# Designing a nanobody against a VOC domain-containing protein

The target is a VOC domain-containing protein, and the sequence used here may be a single domain of it.

Target sequence: MELGAFSVSLTVKDINKSKAFYENLGFQSFGGDPEQHWLIMKNGSCVIGLFQGMFEQNILTFNPGWNQEAENMDWFTDVRDLQKQLKEKGIKILSEADEAGEGPESFTIEDPDGNPILIDQHR

Starting nanobody: QVQLVESGGGLVQAGGSLRLSCAASGSTSTIFIYGWYRQAPGKERELVAAILNKLGETYYADSVKGRFTISRDNAKNTVYLQMNSLKPEDTAVYYCAALSLSGNKQYWGQGTQVTVSS

The two are predicted to dock like this:
């Protein structure tokens, strides 16, 4: 099972301090706007999002159909098929993708410790 | 690609209530977070409340906790801000925003004025 590109969406208290911290770790701004309380940063294939005051739990995010550079892959499993496969494995889907249709959709799960996971297809 | 239209602003006396609406249209399935921001005259725009599109978790600025509630109606593709126990300090233009990680874009409505008289 391939989930696509991976990133972590981090809740932060002071996005400018966090930006400076991750710049010292070799991350560079890739998207977003700190003045609007969010920023996407990359260090090679490592992708993080910084979000000031938007949620309290950090989120693991996967993007079916994208490689780590957010480029479309030639082959991937559609998010609706991933949801179906996870249901067959007995994993509870918290917020379901609409199984009708094609293109962008998403669903959510939690790991056994309640860490949120977003499966977010953008194509 | 995403259009946001706010409504429900107006003049209200302190202690009163208002409900703001934000109708979303277009490529809304790519949205990660909806938010309400406000900007008072001479101040910077501040985030007031946020809701995760799929996860449903809500977040509130300390200044509005317990008084404001953000919610979403998926069938109507609409985000609401219920504002109770309003104070003159809540006077501002309120903006609906949507953040999409597809292309790392943030979309804004035109804003709706909320005025709270003492």
């Amino acid at each position: 099972m391939e989930l696509g590109a991976f990133s972590v969406s981090l809740t932060v208290k002071d996005i400018n301090k966090s930006k400076a911290f991750y710049e010292n770790l070799g991350f560079q701004s890739f998207g977003g706007d700190p003045e609007q309380h969010w920023l996407i940063m990359k260090n090679g294939s490592c992708v993080i999002g910084l979000f000031q005051g938007m949620f309290e739990q950090n989120i693991l995010t996967f993007n079916p159909g994208w490689n780590q550079e957010a480029e479309n892959m030639d082959w991937f499993t559609d998010v609706r098929d991933l949801q179906k496969q996870l249901k067959e494995k007995g994993i509870k889907i918290l917020s379901e993708a609409d199984e009708a249709g094609e293109g962008p959709e998403s669903f959510t799960i939690e790991d056994p410790d309640g860490n949120p996971i977003l499966i977010d297809q953008h194509r | 690609q995403v259009q946001l239209v706010e409504s429900g602003g107006g003049l209200v006396q302190a202690g009163g209530s208002l409900r703001l609406s934000c109708a979303a249209s277009g490529s809304t399935s790519t949205i990660f977070i909806y938010g309400w921001y406000r900007q008072a005259p001479g101040k910077e725009r501040e985030l007031v409340a946020a809701i995760l599109n799929k996860l449903g978790e809500t977040y509130y600025a300390d200044s509005v906790k317990g008084r404001f509630t953000i919610s979403r109606d998926n069938a109507k593709n609409t985000v609401y801000l219920q504002m109770n126990s309003l104070k003159p300090e809540d006077t501002a233009v309120y903006y609906c925003a949507a953040l999409s990680l597809s292309g790392n874009k943030q979309y804004w409505g035109q804003g709706t004025q909320v005025t709270v008289s003492s």

The target's site consists largely of strands and adjoining loops, with hydrophobic W38, F51, M54, F55, I59 and L118 alongside acidic E56, E105 and D120. The nanobody meets it with three binding loops (CDR1, CDR2 and CDR3) and a few framework residues. Numbering runs sequentially along each chain and follows no antibody scheme.

All structures and binding effects here come from computation, and none has been measured. Every mutation is in the binder, and each variant is built on and compared with the reference, the best design so far.

## K54Q

Is the K54Q variant predicted to be an improvement or a regression over the starting design? A regression.

In CDR2, K54 forms a salt bridge with target E105 and hydrogen bonds with target S95, E96 and S106. Glutamine is shorter and uncharged, and merely rests against target S106 and L118. Losing that polar network probably explains the drop.

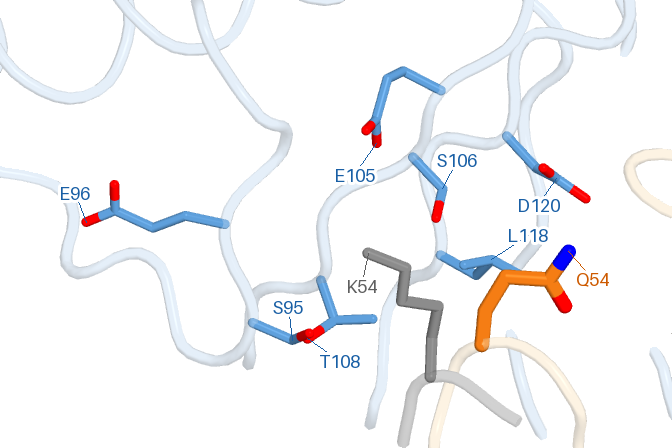
K54Q near target S95, E96, E105 and S106, with the old side chain gray, the new one orange and target residues blue. Only one of the repeated predictions is pictured each time, with dashes for its possible hydrogen bonds; the text follows the consensus of the predictions, so the two can differ.

## E57Q

Do you expect E57Q to push the predicted affinity up or down? Neither direction, it seems.

E57, also in CDR2, lies against target F55 and hydrogen bonds to the backbone of target E56. Glutamine drops the charge and only grazes this loop, suggesting that those contacts contribute little overall. The reference stays.

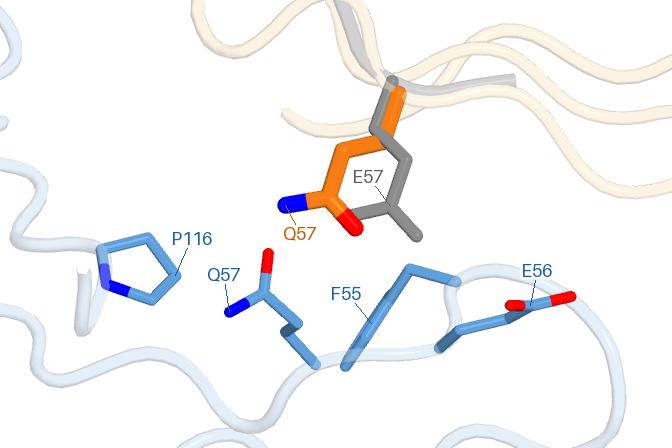
E57Q beside target F55, E56, Q57 and P116.

## L99A

Would the L99A variant be expected to bind better or worse than the reference? Worse.

L99 in CDR3 touches target W38, F51 and M54, whereas alanine reaches only W38. Contacts shift elsewhere too: CDR1 gains a hold on target H122, but binder I33 loses target F51. A lone methyl group seems too small for this hydrophobic patch.

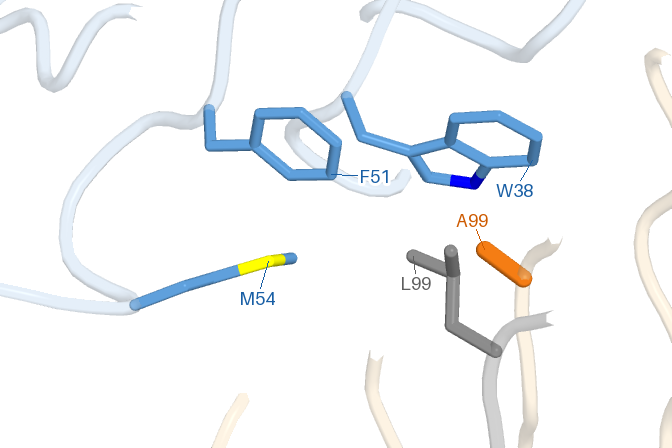
L99A among target W38, F51 and M54.

## K54Q, L99I and Q106L

Are K54Q, L99I and Q106L together a predicted improvement or a regression? An improvement, and this variant becomes the reference.

Q54 again gives up lysine's polar network, touching only target L118. In CDR3, I99 keeps target W38 and M54 but loses F51. L106 gives up a hydrogen bond to target W38 while still lying against it and Q36. Since K54Q alone is unfavorable, the gain probably comes from one or both CDR3 mutations, perhaps because leucine suits the tryptophan's broad ring.

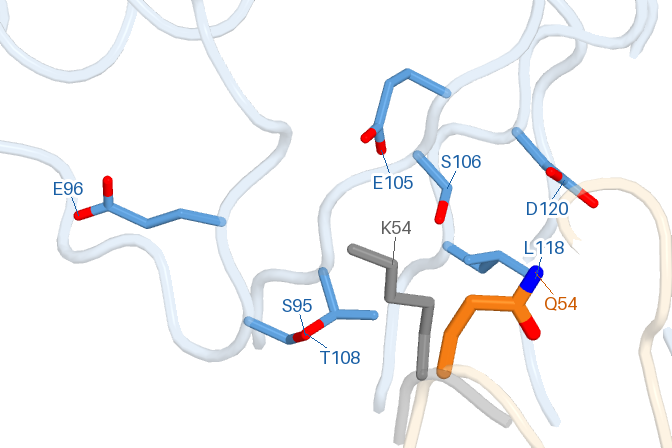
K54Q with target S95, E105, S106 and L118.

## T30N and E57N

Which way do T30N and E57N move the computed affinity? Down.

In CDR1, position 30 trades packing on target P104 for a hydrogen bond to target H122. N57 removes a negative charge near target E56, but also loses the backbone hydrogen bond there and the contact with target F55. CDR3 gains some contacts, while binder N104 leaves target W38. Either mutation could be responsible, and neither is kept.

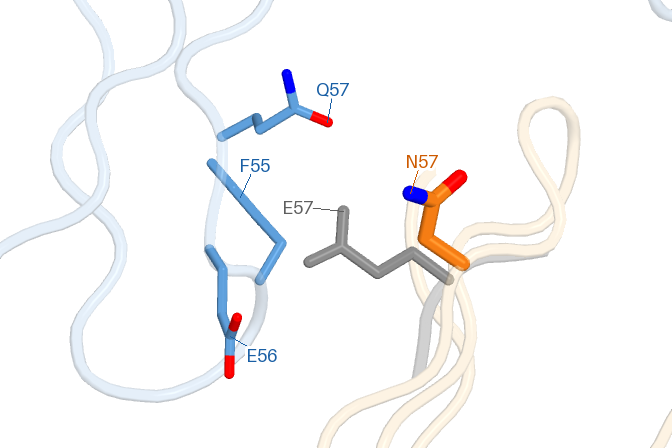
E57N beside target F55, E56 and Q57.

## Q54Y, S102T and N104V

Should a variant with Q54Y, S102T and N104V bind better or worse in the model? Far worse than the reference.

Y54 adds packing on target T108 and a backbone hydrogen bond to target S95. In CDR3, T102 adds a hydrogen bond to target H122, and V104 reaches target F30 and I40 as well as G31 and W38. Binder L101, however, loses target W38. These mostly added contacts do not explain so large a drop.

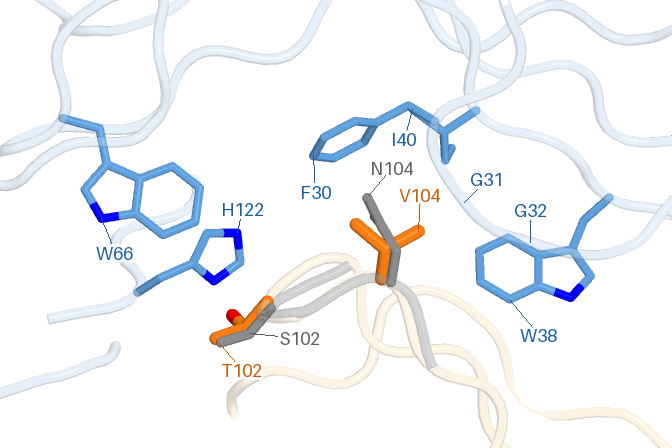
N104V and S102T near target F30, G31, W38, I40 and H122.

## N104L

Does N104L count as a predicted improvement or a regression? Neither; it performs on par.

Asparagine sits against target G31 and W38, and leucine against target F30 and W38. A hydrophobic side chain looks well matched to two aromatic rings, yet the exchange brings no clear gain, and the reference is unchanged.

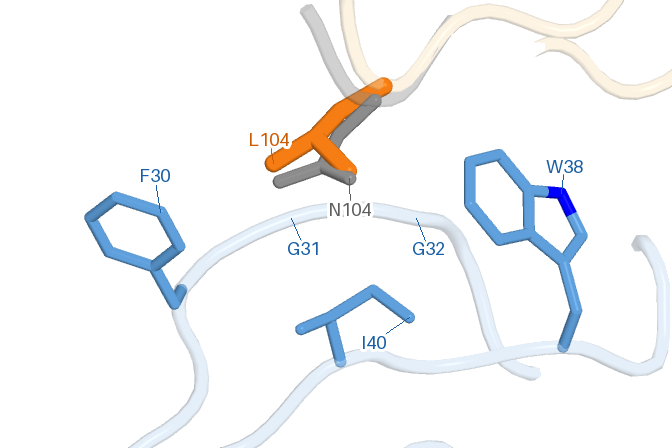
N104L near target F30, G31 and W38.

## S29K and N104L

What is your guess for S29K with N104L: does the predicted affinity rise or fall? It rises, and both mutations enter the reference.

S29 in CDR1 only brushes target P104 and D120. Lysine is long enough to lie along target P104 and form a salt bridge with target E105, the partner that binder position 54 gave up earlier. L104 touches target F30, G31 and W38. Because N104L alone is neutral, the lysine is the likely source of the gain, though the two could cooperate.

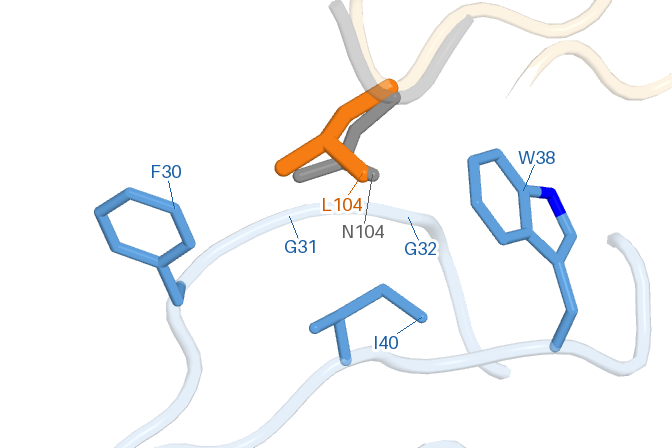
N104L with target F30, G31, W38 and I40.

## E57Q on the updated reference

Would E57Q now be expected to bind better or worse? About the same.

In this reference, E57 has no consistent contact with the target, and glutamine just skims target F55, E56, Q57 and P116. The charge at this position appears to matter little, and E57 stays.

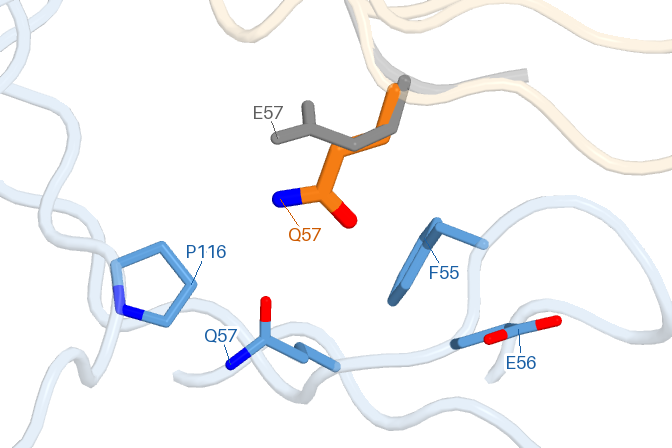
E57Q next to target F55, E56, Q57 and P116.

## S102R

Is S102R an improvement or a regression in modelled binding? Neither, so serine remains.

Both residues touch target H122, and arginine adds a hydrogen bond to its backbone. Meanwhile, binder L104 moves from target W38 to I40. The new bond may be offset by that shift, or may simply be worth little.

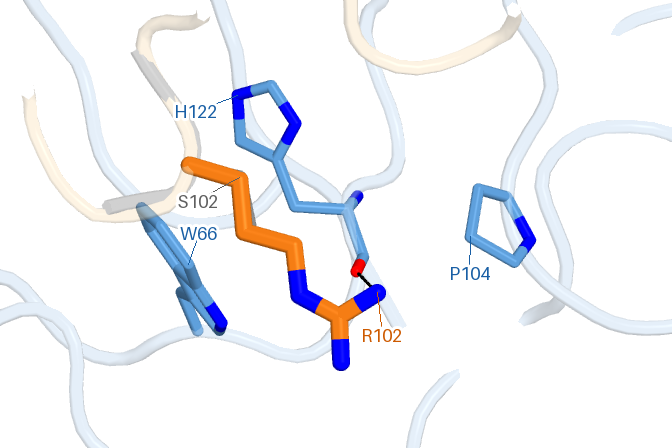
S102R near target W66, P104 and H122.

## L52P and L101S

Would you expect L52P and L101S to raise or lower the predicted affinity? They lower it sharply.

In the reference, L52 in CDR2 rests on target F55, and L101 in CDR3 on target W38. The variant yields no reliable binding pose, so its contacts cannot be read. Proline may distort CDR2, and serine removes hydrophobic bulk beside the tryptophan, but their effects cannot be separated.

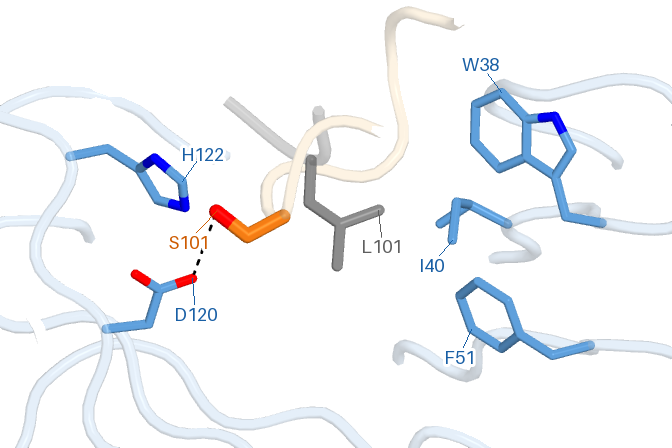
L101S near target W38, I40, F51, D120 and H122.

## T30S, I33L and L106Q

Is the variant carrying T30S, I33L and L106Q predicted to bind better or worse? Worse than the reference.

S30 lacks threonine's methyl group and loses target P104. I33 in CDR1 spans target F51, M54 and F55, while its isomer leucine touches only M54. Q106 restores the hydrogen bond to target W38. Binder K29 and F32 also lose some packing, so a looser CDR1 is a plausible cause, though no single mutation can be blamed.

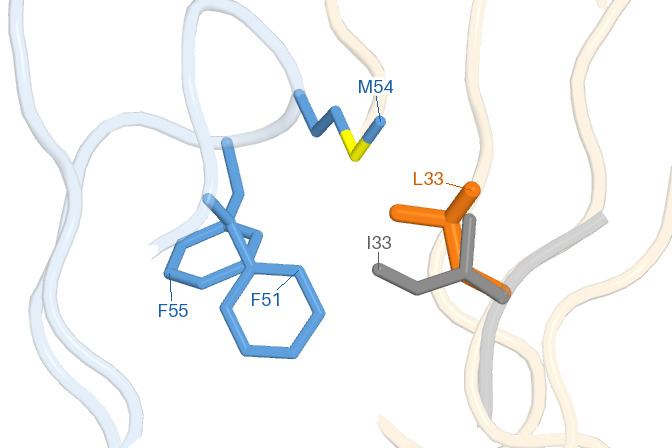
I33L against target F51, M54 and F55.

## L106N

Does L106N make for a predicted improvement or a regression? A regression.

Asparagine keeps the contacts with target Q36 and W38 and adds a hydrogen bond to W38. This single mutation suggests that a nonpolar surface is worth more here than that bond, perhaps because an amide must shed water to bind. It also supports a role for Q106L in the earlier gain.

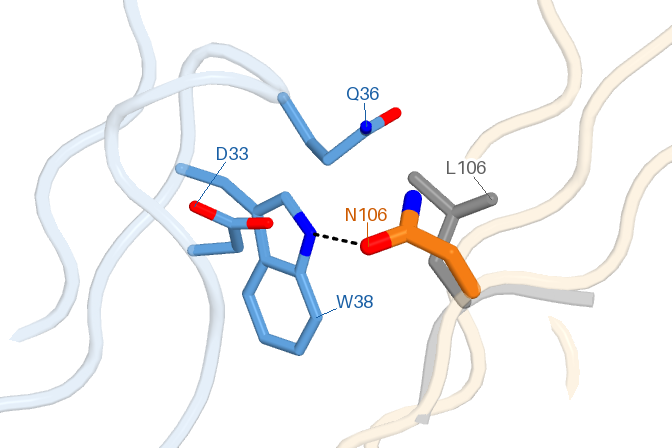
L106N near target D33, Q36 and W38.

## Y59L

Does Y59L, in your view, send the computed affinity up or down? Up, and L59 joins the reference.

Tyrosine and leucine at this CDR2 position lie against the same target loop of G53, M54, F55 and E56, so the contacts do not account for the gain. The smaller, wholly nonpolar side chain may simply fit more comfortably.

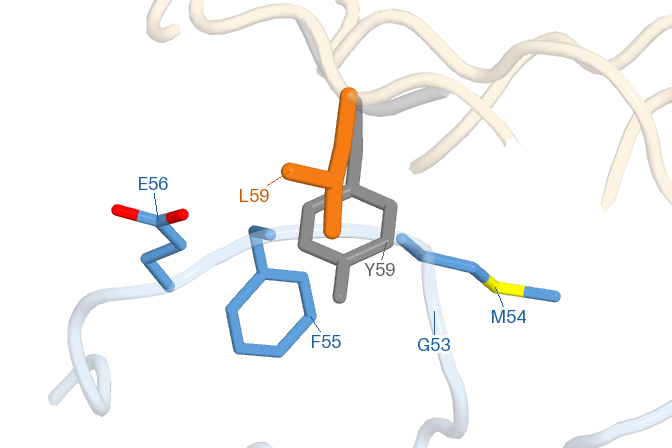
Y59L against target G53, M54, F55 and E56.

## L59P and S102A

With L59P and S102A, would predicted binding be better or worse? Worse than the reference.

P59 keeps target G53, M54 and F55 but loses E56, and A102 still touches target H122. New contacts from binder L52 and Q54 evidently do not compensate. Proline restricts the backbone and lacks an amide hydrogen, making it the likelier culprit, although it is not tested alone.

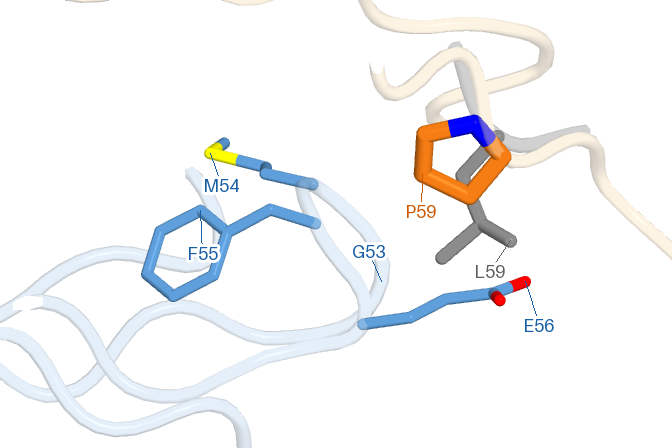
L59P beside target G53, M54, F55 and E56.

## F32N and L104V

Do F32N and L104V amount to an improvement or a regression in predicted binding? A regression.

F32 in CDR1 nestles among target S9, F51, F55, I59 and L118. Asparagine exchanges all of this for a hydrogen bond to target D120. V104, shorter than leucine, loses target F30 and hardly reaches W38, and binder L55, L101 and S102 also lose contacts. Both mutations remove hydrophobic packing, so either or both may be responsible.

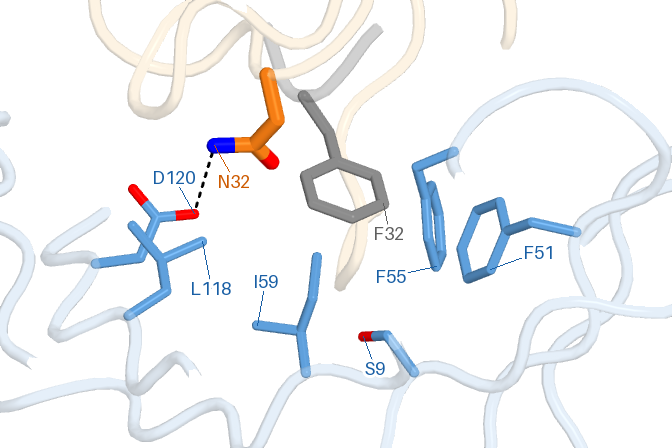
F32N among target S9, F51, F55, I59, L118 and D120.

## S102G

Where do you think S102G takes the predicted affinity, up or down? Neither way, it seems, so the reference stands.

Serine touches target H122, while glycine, with no side chain, makes only glancing contact with it and target W66. Since arginine is also neutral here, this position appears to contribute little.

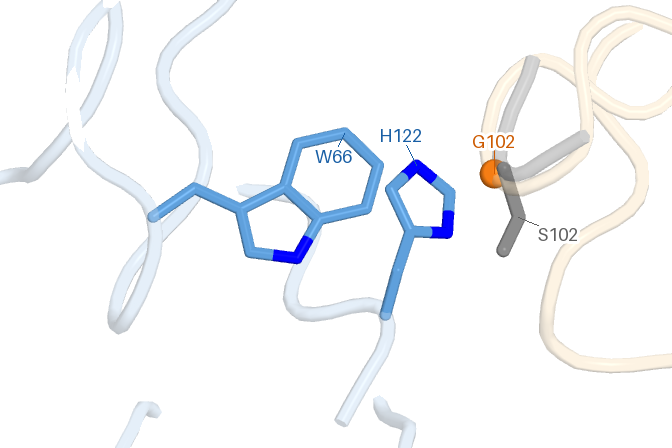
S102G near target W66 and H122.

## The best design

The best design carries S29K, K54Q, Y59L, L99I, N104L and Q106L. It is predicted to bind far better than the starting nanobody, and its interface is modelled with confidence.

Final sequence: QVQLVESGGGLVQAGGSLRLSCAASGSTKTIFIYGWYRQAPGKERELVAAILNQLGETLYADSVKGRFTISRDNAKNTVYLQMNSLKPEDTAVYYCAAISLSGLKLYWGQGTQVTVSS

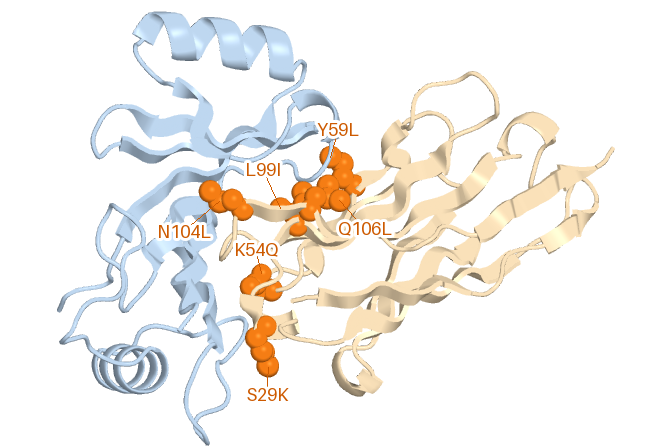
The whole final complex, with the target pale blue, the binder pale orange and the side chains that differ from the start as orange spheres.

## What this target wants from a binder

The predictions favor hydrophobic side chains around two neighboring patches. Target W38 is covered by binder I99, L101, L104 and L106. Position 99 seems to need more bulk than alanine, and position 106 prefers leucine to asparagine despite the amide's hydrogen bond.

The other patch, made of target F51, M54, F55, I59 and L118, receives binder F32, I33, L52, L55 and L59, with framework L47 and A50 against M54. Leucine is favored over tyrosine at position 59. The case for keeping F32, I33, L52 and L101 rests on their contacts and on variants with several mutations, while L47, A50 and L55 are untested.

At the edge, the predictions favor a lysine that reaches target E105, from binder position 54 at the start or position 29 in the best design. Position 57 accepts glutamate or glutamine, and position 102 accepts serine, arginine or glycine.

The models argue against shrinking the central hydrophobic side chains or trading their packing for isolated hydrogen bonds. Proline in CDR2 also looks risky, as both variants containing it are predicted to bind worse.